Target, the beta-lactamase HcpC of Moraxella caprae (possibly a single domain): MFKKLSLLTAGLLLSVSVFANDLQDLIKKEKNGDIESQIELVDYYRHNQDNVNYLHWLEKVAYQGNKIAQYNLGQAYRVGDIVKQDYAQAIEWYLKSANQNYSESQFVLGSMYEHALGVERDYQKAMEWYLRASDNYHQEAMYNIGVMYDMGMGG

Starting design, a 68-residue minibinder: MYRDEGIAVAIDLLEPVIENLKEEIKEASGEEKKELKAELKRKKKGLKHYEKWYKKAVKEREKEEAEQ

The predicted pose of the binder on its target:
């Protein structure tokens, strides 16, 4: 018992010092273009609620074609909590993600066309996007397809 | 992504739609107002469906996390 507490006290001090050094080394490595390290840094800053650094690294990963990062960047512009809300920017990022078959982005695009969020309402386009999402087993898209079909929309 | 998080996105997408309909109804009259009210009722029903689904999904996630 008491020997473990002594080791834990020393580990805490080393952990604080090692953590600070490891973070700086991780940032340096990820700035050198390793996308997998950049994704880890995105997750680190998201978990620690550091929105400025989260957005910075999210953008870098999204520009490199990662469909999940593109979706999350679209979410940031749609919600407007860490950047100024901009539906047009959100749609551009969702499109890049959805064209890579990311079902959440396909679902969101369907909903934005159904409800005229940042685009003119277009039930046919909404149905097309929902059908793509449903091909990837997106359950909310499947529900919305059924509702729209019952209402005679999207033909 | 967790199941409840995807449902939360569906809820969040509906909120501005519902608020816009409420504002349109304030300025509408006659048959247009009647049609807008019917649409609002349908959107609120869909929102209630998603809210029930969300609560169930959160309970399922919390149960799974507690068992680990």
């Amino acid at each position: 018992m008491f020997k473990k507490l002594s080791l834990l006290t020393a580990g805490l001090l080393l952990s604080v010092s090692v953590f600070a050094n490891d973070l700086q080394d991780l940032i340096k490595k990820e700035k050198n273009g390793d996308i997998e390290s950049q994704i880890e840094l995105v997750d680190y800053y998201r978990h620690n609620q550091d929105n400025v650094n989260y957005l910075h690294w999210l953008e870098k990963v999204a520009y490199q074609g990662n469909k999940i990062a593109q979706y999350n960047l679209g979410q940031a512009y749609r919600v407007g909590d860490i950047v100024k809300q901009d539906y047009a920017q959100a749609i551009e990022w969702y499109l890049k993600s959805a064209n890579q078959n990311y079902s959440e982005s396909q679902f969101v695009l369907g909903s934005m066309y159904e409800h005229a969020l940042g685009v003119e309402r277009d039930y046919q386009k909404a149905m097309e996007w929902y059908l793509r999402a449903s091909d990837n087993y997106h359950q909310e898209a499947m529900y919305n397809i059924g509702v729209m079909y019952d209402m005679g929309m999207g033909g | 992504m967790y199941r409840d998080e995807g449902i939360a996105v569906a809820i969040d997408l509906l909120e501005p739609v519902i608020e816009n309909l409420k504002e349109e109804i304030k300025e509408a009259s006659g048959e247009e107002k009647k049609e807008l009210k019917a649409e609002l009722k349908r959107k609120k029903k869909g929102l209630k469906h998603y809210e029930k689904w969300y609560k169930k999904a959160v309970k399922e996630r919390e149960k799974e996390e507690a068992e680990q």

The site is mostly helical. The binder's first helix lies across target R78, F107, V108 and H115, while its second faces target E114, Q139, E140, Y143 and N144. All structures here are computer models, and all effects on binding are predicted from them rather than measured. Each variant is compared with the reference, the best design so far. Mutations are always in the binder.

Problem. Does Y50→H, in the second helix, improve predicted binding?

Solution. No, it is a regression. The tyrosine packs against target E140 and Y143 and hydrogen-bonds to N144. With histidine, the model cannot place the binder reliably, so this design may depend on those contacts. The starting design remains the reference.

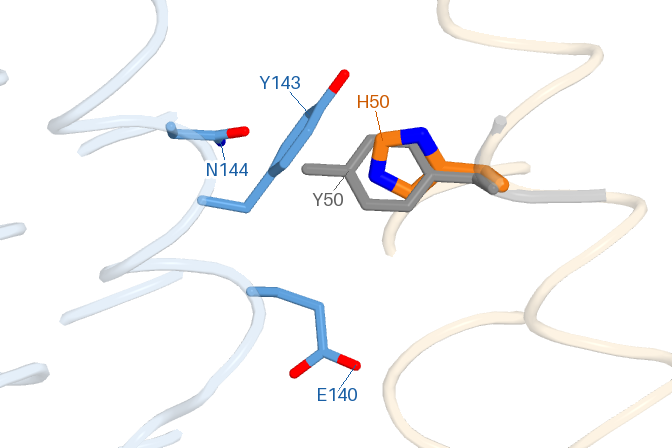
Y50→H overlaid on the reference pose, with the old side chain gray, the new one orange, and target E140, Y143 and N144 blue. The close-ups each come from a single predicted structure, whose polar contacts are dashed; only those that persist from model to model count as bonds in the text.

Problem. Does G46→E, in the same helix, cost any predicted binding?

Solution. No, it brings a large gain. Glycine makes no steady contact, whereas glutamate packs against target Y143, and binder Y50 gains a hydrogen bond to the backbone of target E140. The long side chain probably fills a gap, and may also steady the helix. This variant becomes the reference.

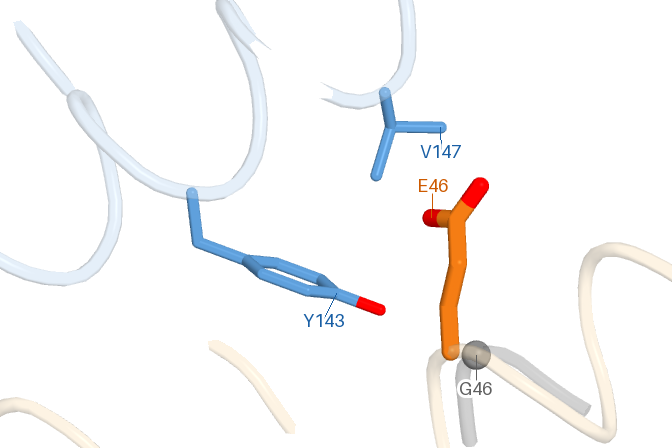
G46→E beside target Y143 and V147.

Problem. Does L13→F, in the first helix, leave predicted binding unchanged?

Solution. No, binding falls sharply, and the pose becomes uncertain. Leucine nestles among target R78, F107, V108 and S111, a space that may be too tight for a rigid ring. Leucine stays.

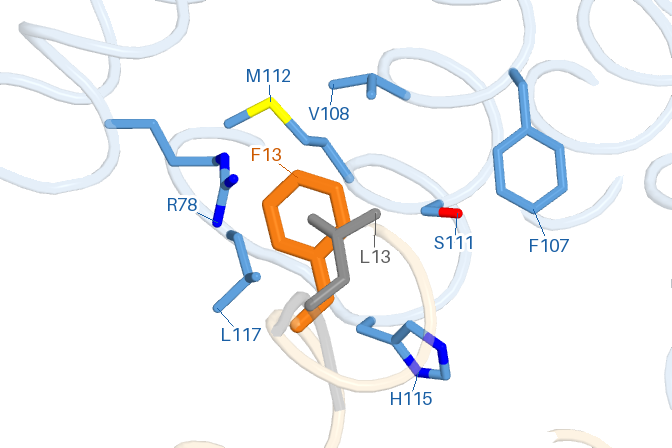
L13→F among target R78, F107, V108, S111 and their neighbours.

Problem. With A8→D in the first helix, would the binder be expected to hold on more firmly?

Solution. No, about as firmly as before. Alanine only grazes target L8, and aspartate only grazes L7 and L8, so the position seems too peripheral for the charge to matter. The reference stands.

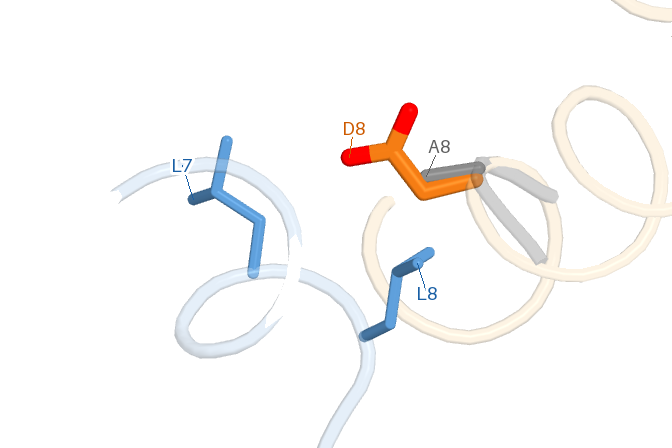
A8→D near target L7 and L8.

Problem. Is E46→N an improvement in predicted binding?

Solution. No, it is a large regression, with no dependable pose. Asparagine is shorter and uncharged and, like glycine, less suited to helices. It may fail to reproduce glutamate's packing on target Y143. Glutamate is retained.

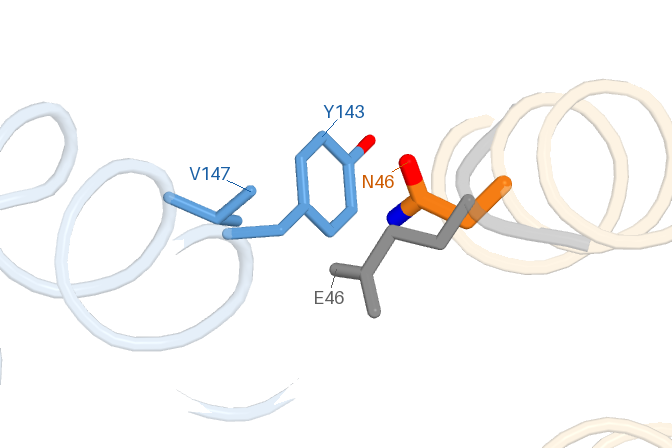
E46→N on the reference pose, with target Y143 and V147.

Problem. Does V9→I + D12→A + Y50→W cost anything in modelled binding?

Solution. Yes, a great deal, and the binder's placement is doubtful. In the reference, V9 packs on target L8, D12 forms salt bridges with target K4 and R78, and Y50 hydrogen-bonds to target E140 and N144. Alanine cannot form those bridges, and the other replacements add bulk, but their effects cannot be separated. None is kept.

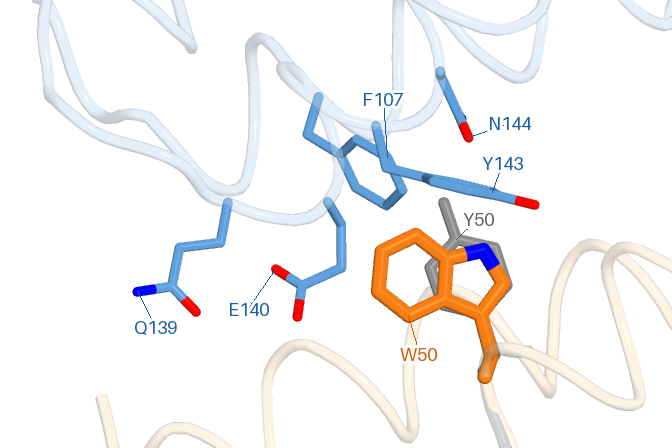
Y50→W on the reference pose, with target F107, E140, Y143 and N144.

Problem. Is computed binding unchanged by H49→I, in the second helix?

Solution. No, it drops steeply. Both side chains pack on target Y143, so that contact does not explain the result. Elsewhere, binder E15 loses a salt bridge to target K4 and binder Y50 its bond to the target E140 backbone, suggesting a wider shift. Histidine stays.

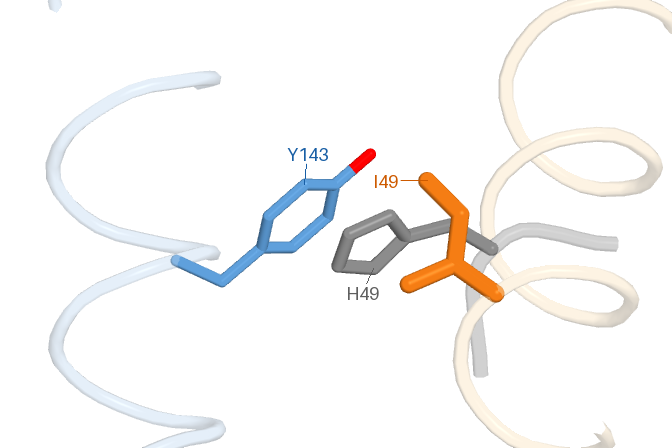
H49→I against target Y143.

Problem. Would K43→I, in the second helix, give a firmer predicted hold?

Solution. No, it is about the same. Lysine has a salt bridge with target E114 and a hydrogen bond to H115, while isoleucine merely brushes H115. New packing of binder L14 on target H115 and binder V17 on target L117 may compensate. The reference is unchanged.

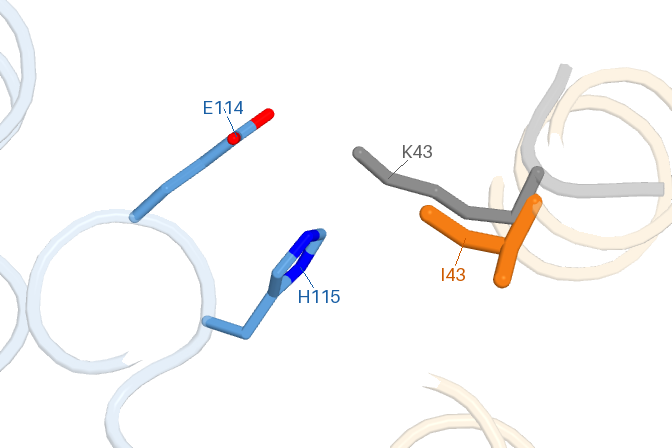
K43→I beside target E114 and H115.

Problem. Does I7→M + L14→K + W53→Y improve modelled binding?

Solution. No, it is much worse. Methionine packs on target E140, which isoleucine hardly reaches, but lysine gives up leucine's faint contact with target H115. Tyrosine keeps none of tryptophan's steady packing on target Q139, E140 and Y143. Losing that broad ring is a plausible cause, though untested alone. All three are discarded.

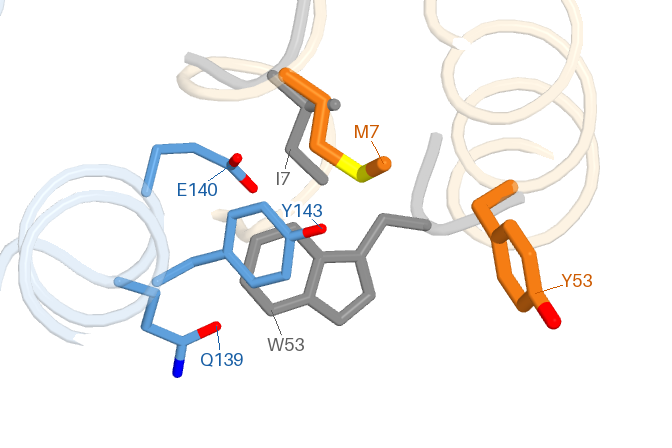
W53→Y + I7→M with target Q139, E140 and Y143.

Problem. Does V9→K, in the first helix, cost any predicted binding?

Solution. Yes, the loss is large, and no convincing pose emerges. Valine packs against target L8. A long, charged lysine probably suits that nonpolar contact poorly, especially with target R78 nearby. Valine remains.

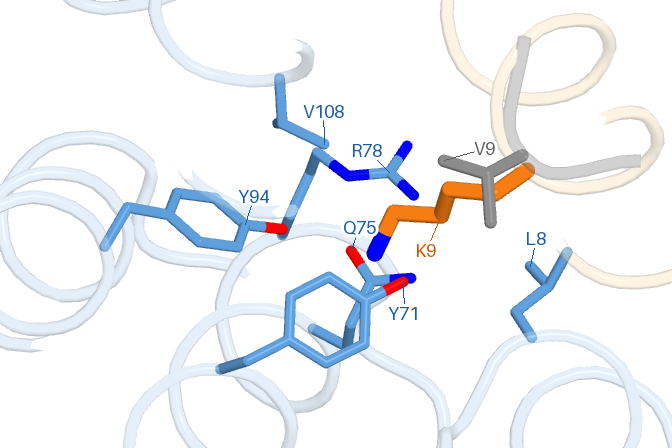
V9→K on the reference pose, with target L8, Y71, Q75 and R78.

Problem. Does Y50→H leave predicted binding unchanged when the reference carries E46?

Solution. No, binding goes up. Histidine still packs on target E140 and Y143, although tyrosine's hydrogen bonds disappear, so the contacts do not account for the gain. The same mutation is harmful alongside G46, which suggests that E46, one turn away, supplies support the smaller ring needs. This variant is the new reference.

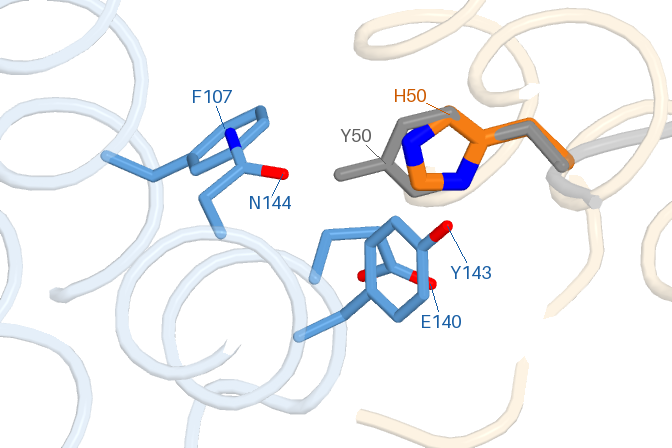
Y50→H with target F107, E140, Y143 and N144.

Problem. With D12→K in the first helix, is the binder expected to hold more firmly?

Solution. No, far less firmly, and its position is unresolved. Aspartate pairs with target K4 and R78 and packs on L8. Reversing the charge presumably turns attraction into repulsion. Aspartate stays.

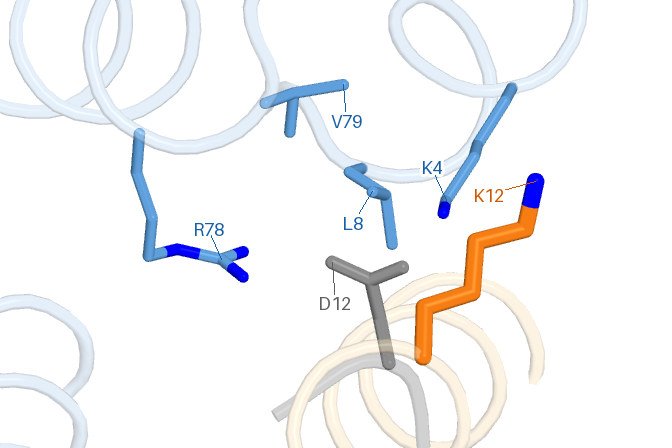
D12→K on the reference pose, with target K4, L8, R78 and V79.

Problem. Does I7→R + A10→V + D12→I represent a predicted improvement?

Solution. No, it is a severe regression without a trustworthy pose. Binder I7 only skims target E140, but binder A10 packs on target F107 and E140, where branched valine could be crowded. Isoleucine also removes the charge at position 12. Any of the three may contribute, and none is carried forward.

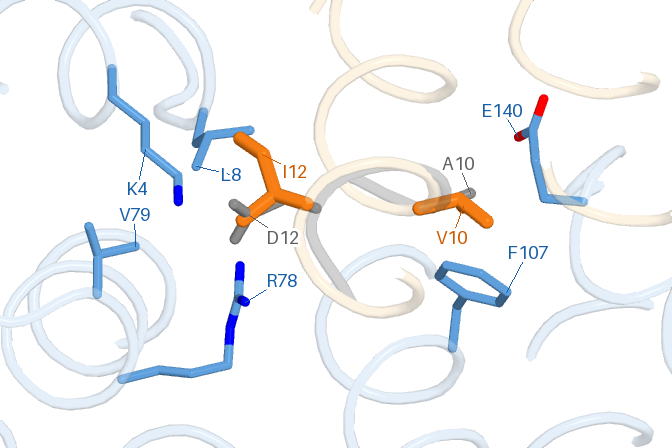
A10→V + D12→I on the reference pose, with target K4, R78, F107 and E140.

Problem. Does E5→Y + V9→I + D12→Y cost any computed binding?

Solution. Yes, heavily, and the model finds no reliable arrangement. Binder E5 only grazes the target, while isoleucine enlarges the side chain facing target L8. Tyrosine at 12 cannot form salt bridges with target K4 and R78. Every replacement of D12 accompanies a large loss, which points to that position without clearing the others. The reference stands.

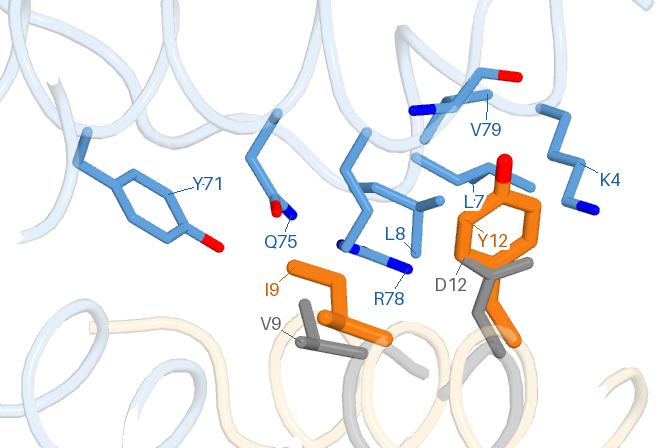
V9→I + D12→Y on the reference pose, with target K4, L8, Q75 and R78.

Problem. Does G6→S + A10→S + P16→V, all in the first helix, leave predicted binding unchanged?

Solution. No, binding rises. S6 hydrogen-bonds to target E104, which glycine scarcely touches. S10 gives up alanine's packing on target F107 but hydrogen-bonds to E140, as binder H50 now does too. V16 turns proline's glancing contact with target L117 into packing. Small hydroxyl groups suit carboxylates, and removing proline may regularize the helix, but no mutation can be credited individually. All three enter the reference.

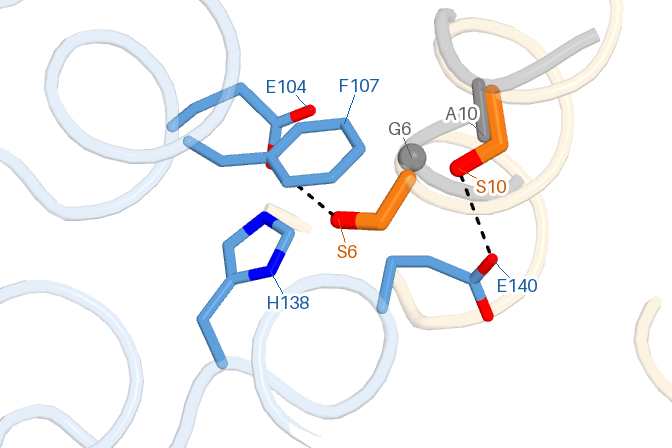
A10→S + G6→S with target E104, F107, H138 and E140.

Problem. Would H50→F make the predicted hold firmer?

Solution. No, less firm. Phenylalanine packs on target E140 and Y143 but cannot make histidine's hydrogen bond to E140, and binder S10 loses its bond to that residue too. A ring with a polar group seems preferable here. Histidine is kept.

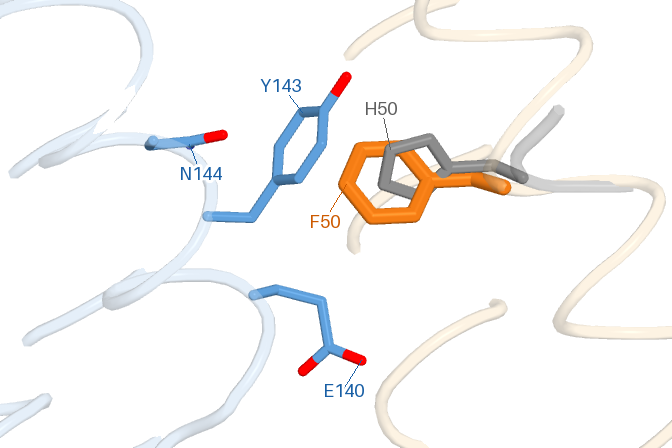
H50→F with target E140, Y143 and N144.

The best design carries G6→S + A10→S + P16→V + G46→E + Y50→H. Its interface is modelled with confidence, and its predicted binding is far better than that of the starting design.

Final sequence: MYRDESIAVSIDLLEVVIENLKEEIKEASGEEKKELKAELKRKKKELKHHEKWYKKAVKEREKEEAEQ

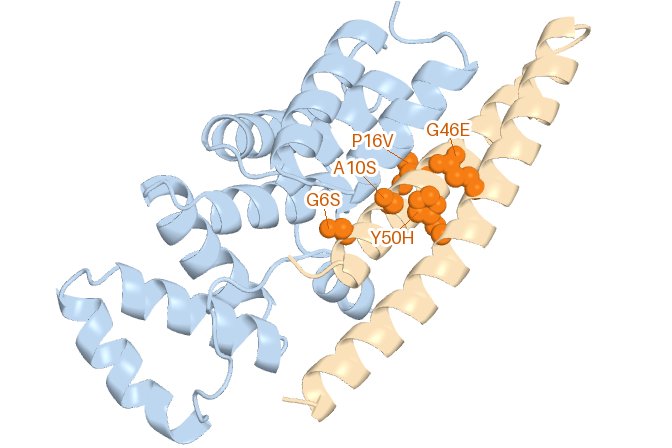
The final complex, with the target pale blue, the binder pale orange, and side chains that differ from the start as orange spheres.

On the binder's first helix, the predictions favor aspartate at 12, facing target K4 and R78, flanked by modest nonpolar side chains: valine at 9 against target L8 and leucine at 13 against target F107. As a group, they also favor serines at 6 and 10 for target E104 and E140, and valine at 16 for target L117.

On the second helix, they favor surrounding target Y143 with glutamate at 46, histidine at 50 and probably tryptophan at 53. Histidine at 50 is preferred only with E46 present. Binder positions 8 and 43 tolerate the replacements tried. The changes to avoid are lysine at 9, loss of the negative charge at 12, phenylalanine at 13 or 50, glycine or asparagine at 46, and isoleucine at 49.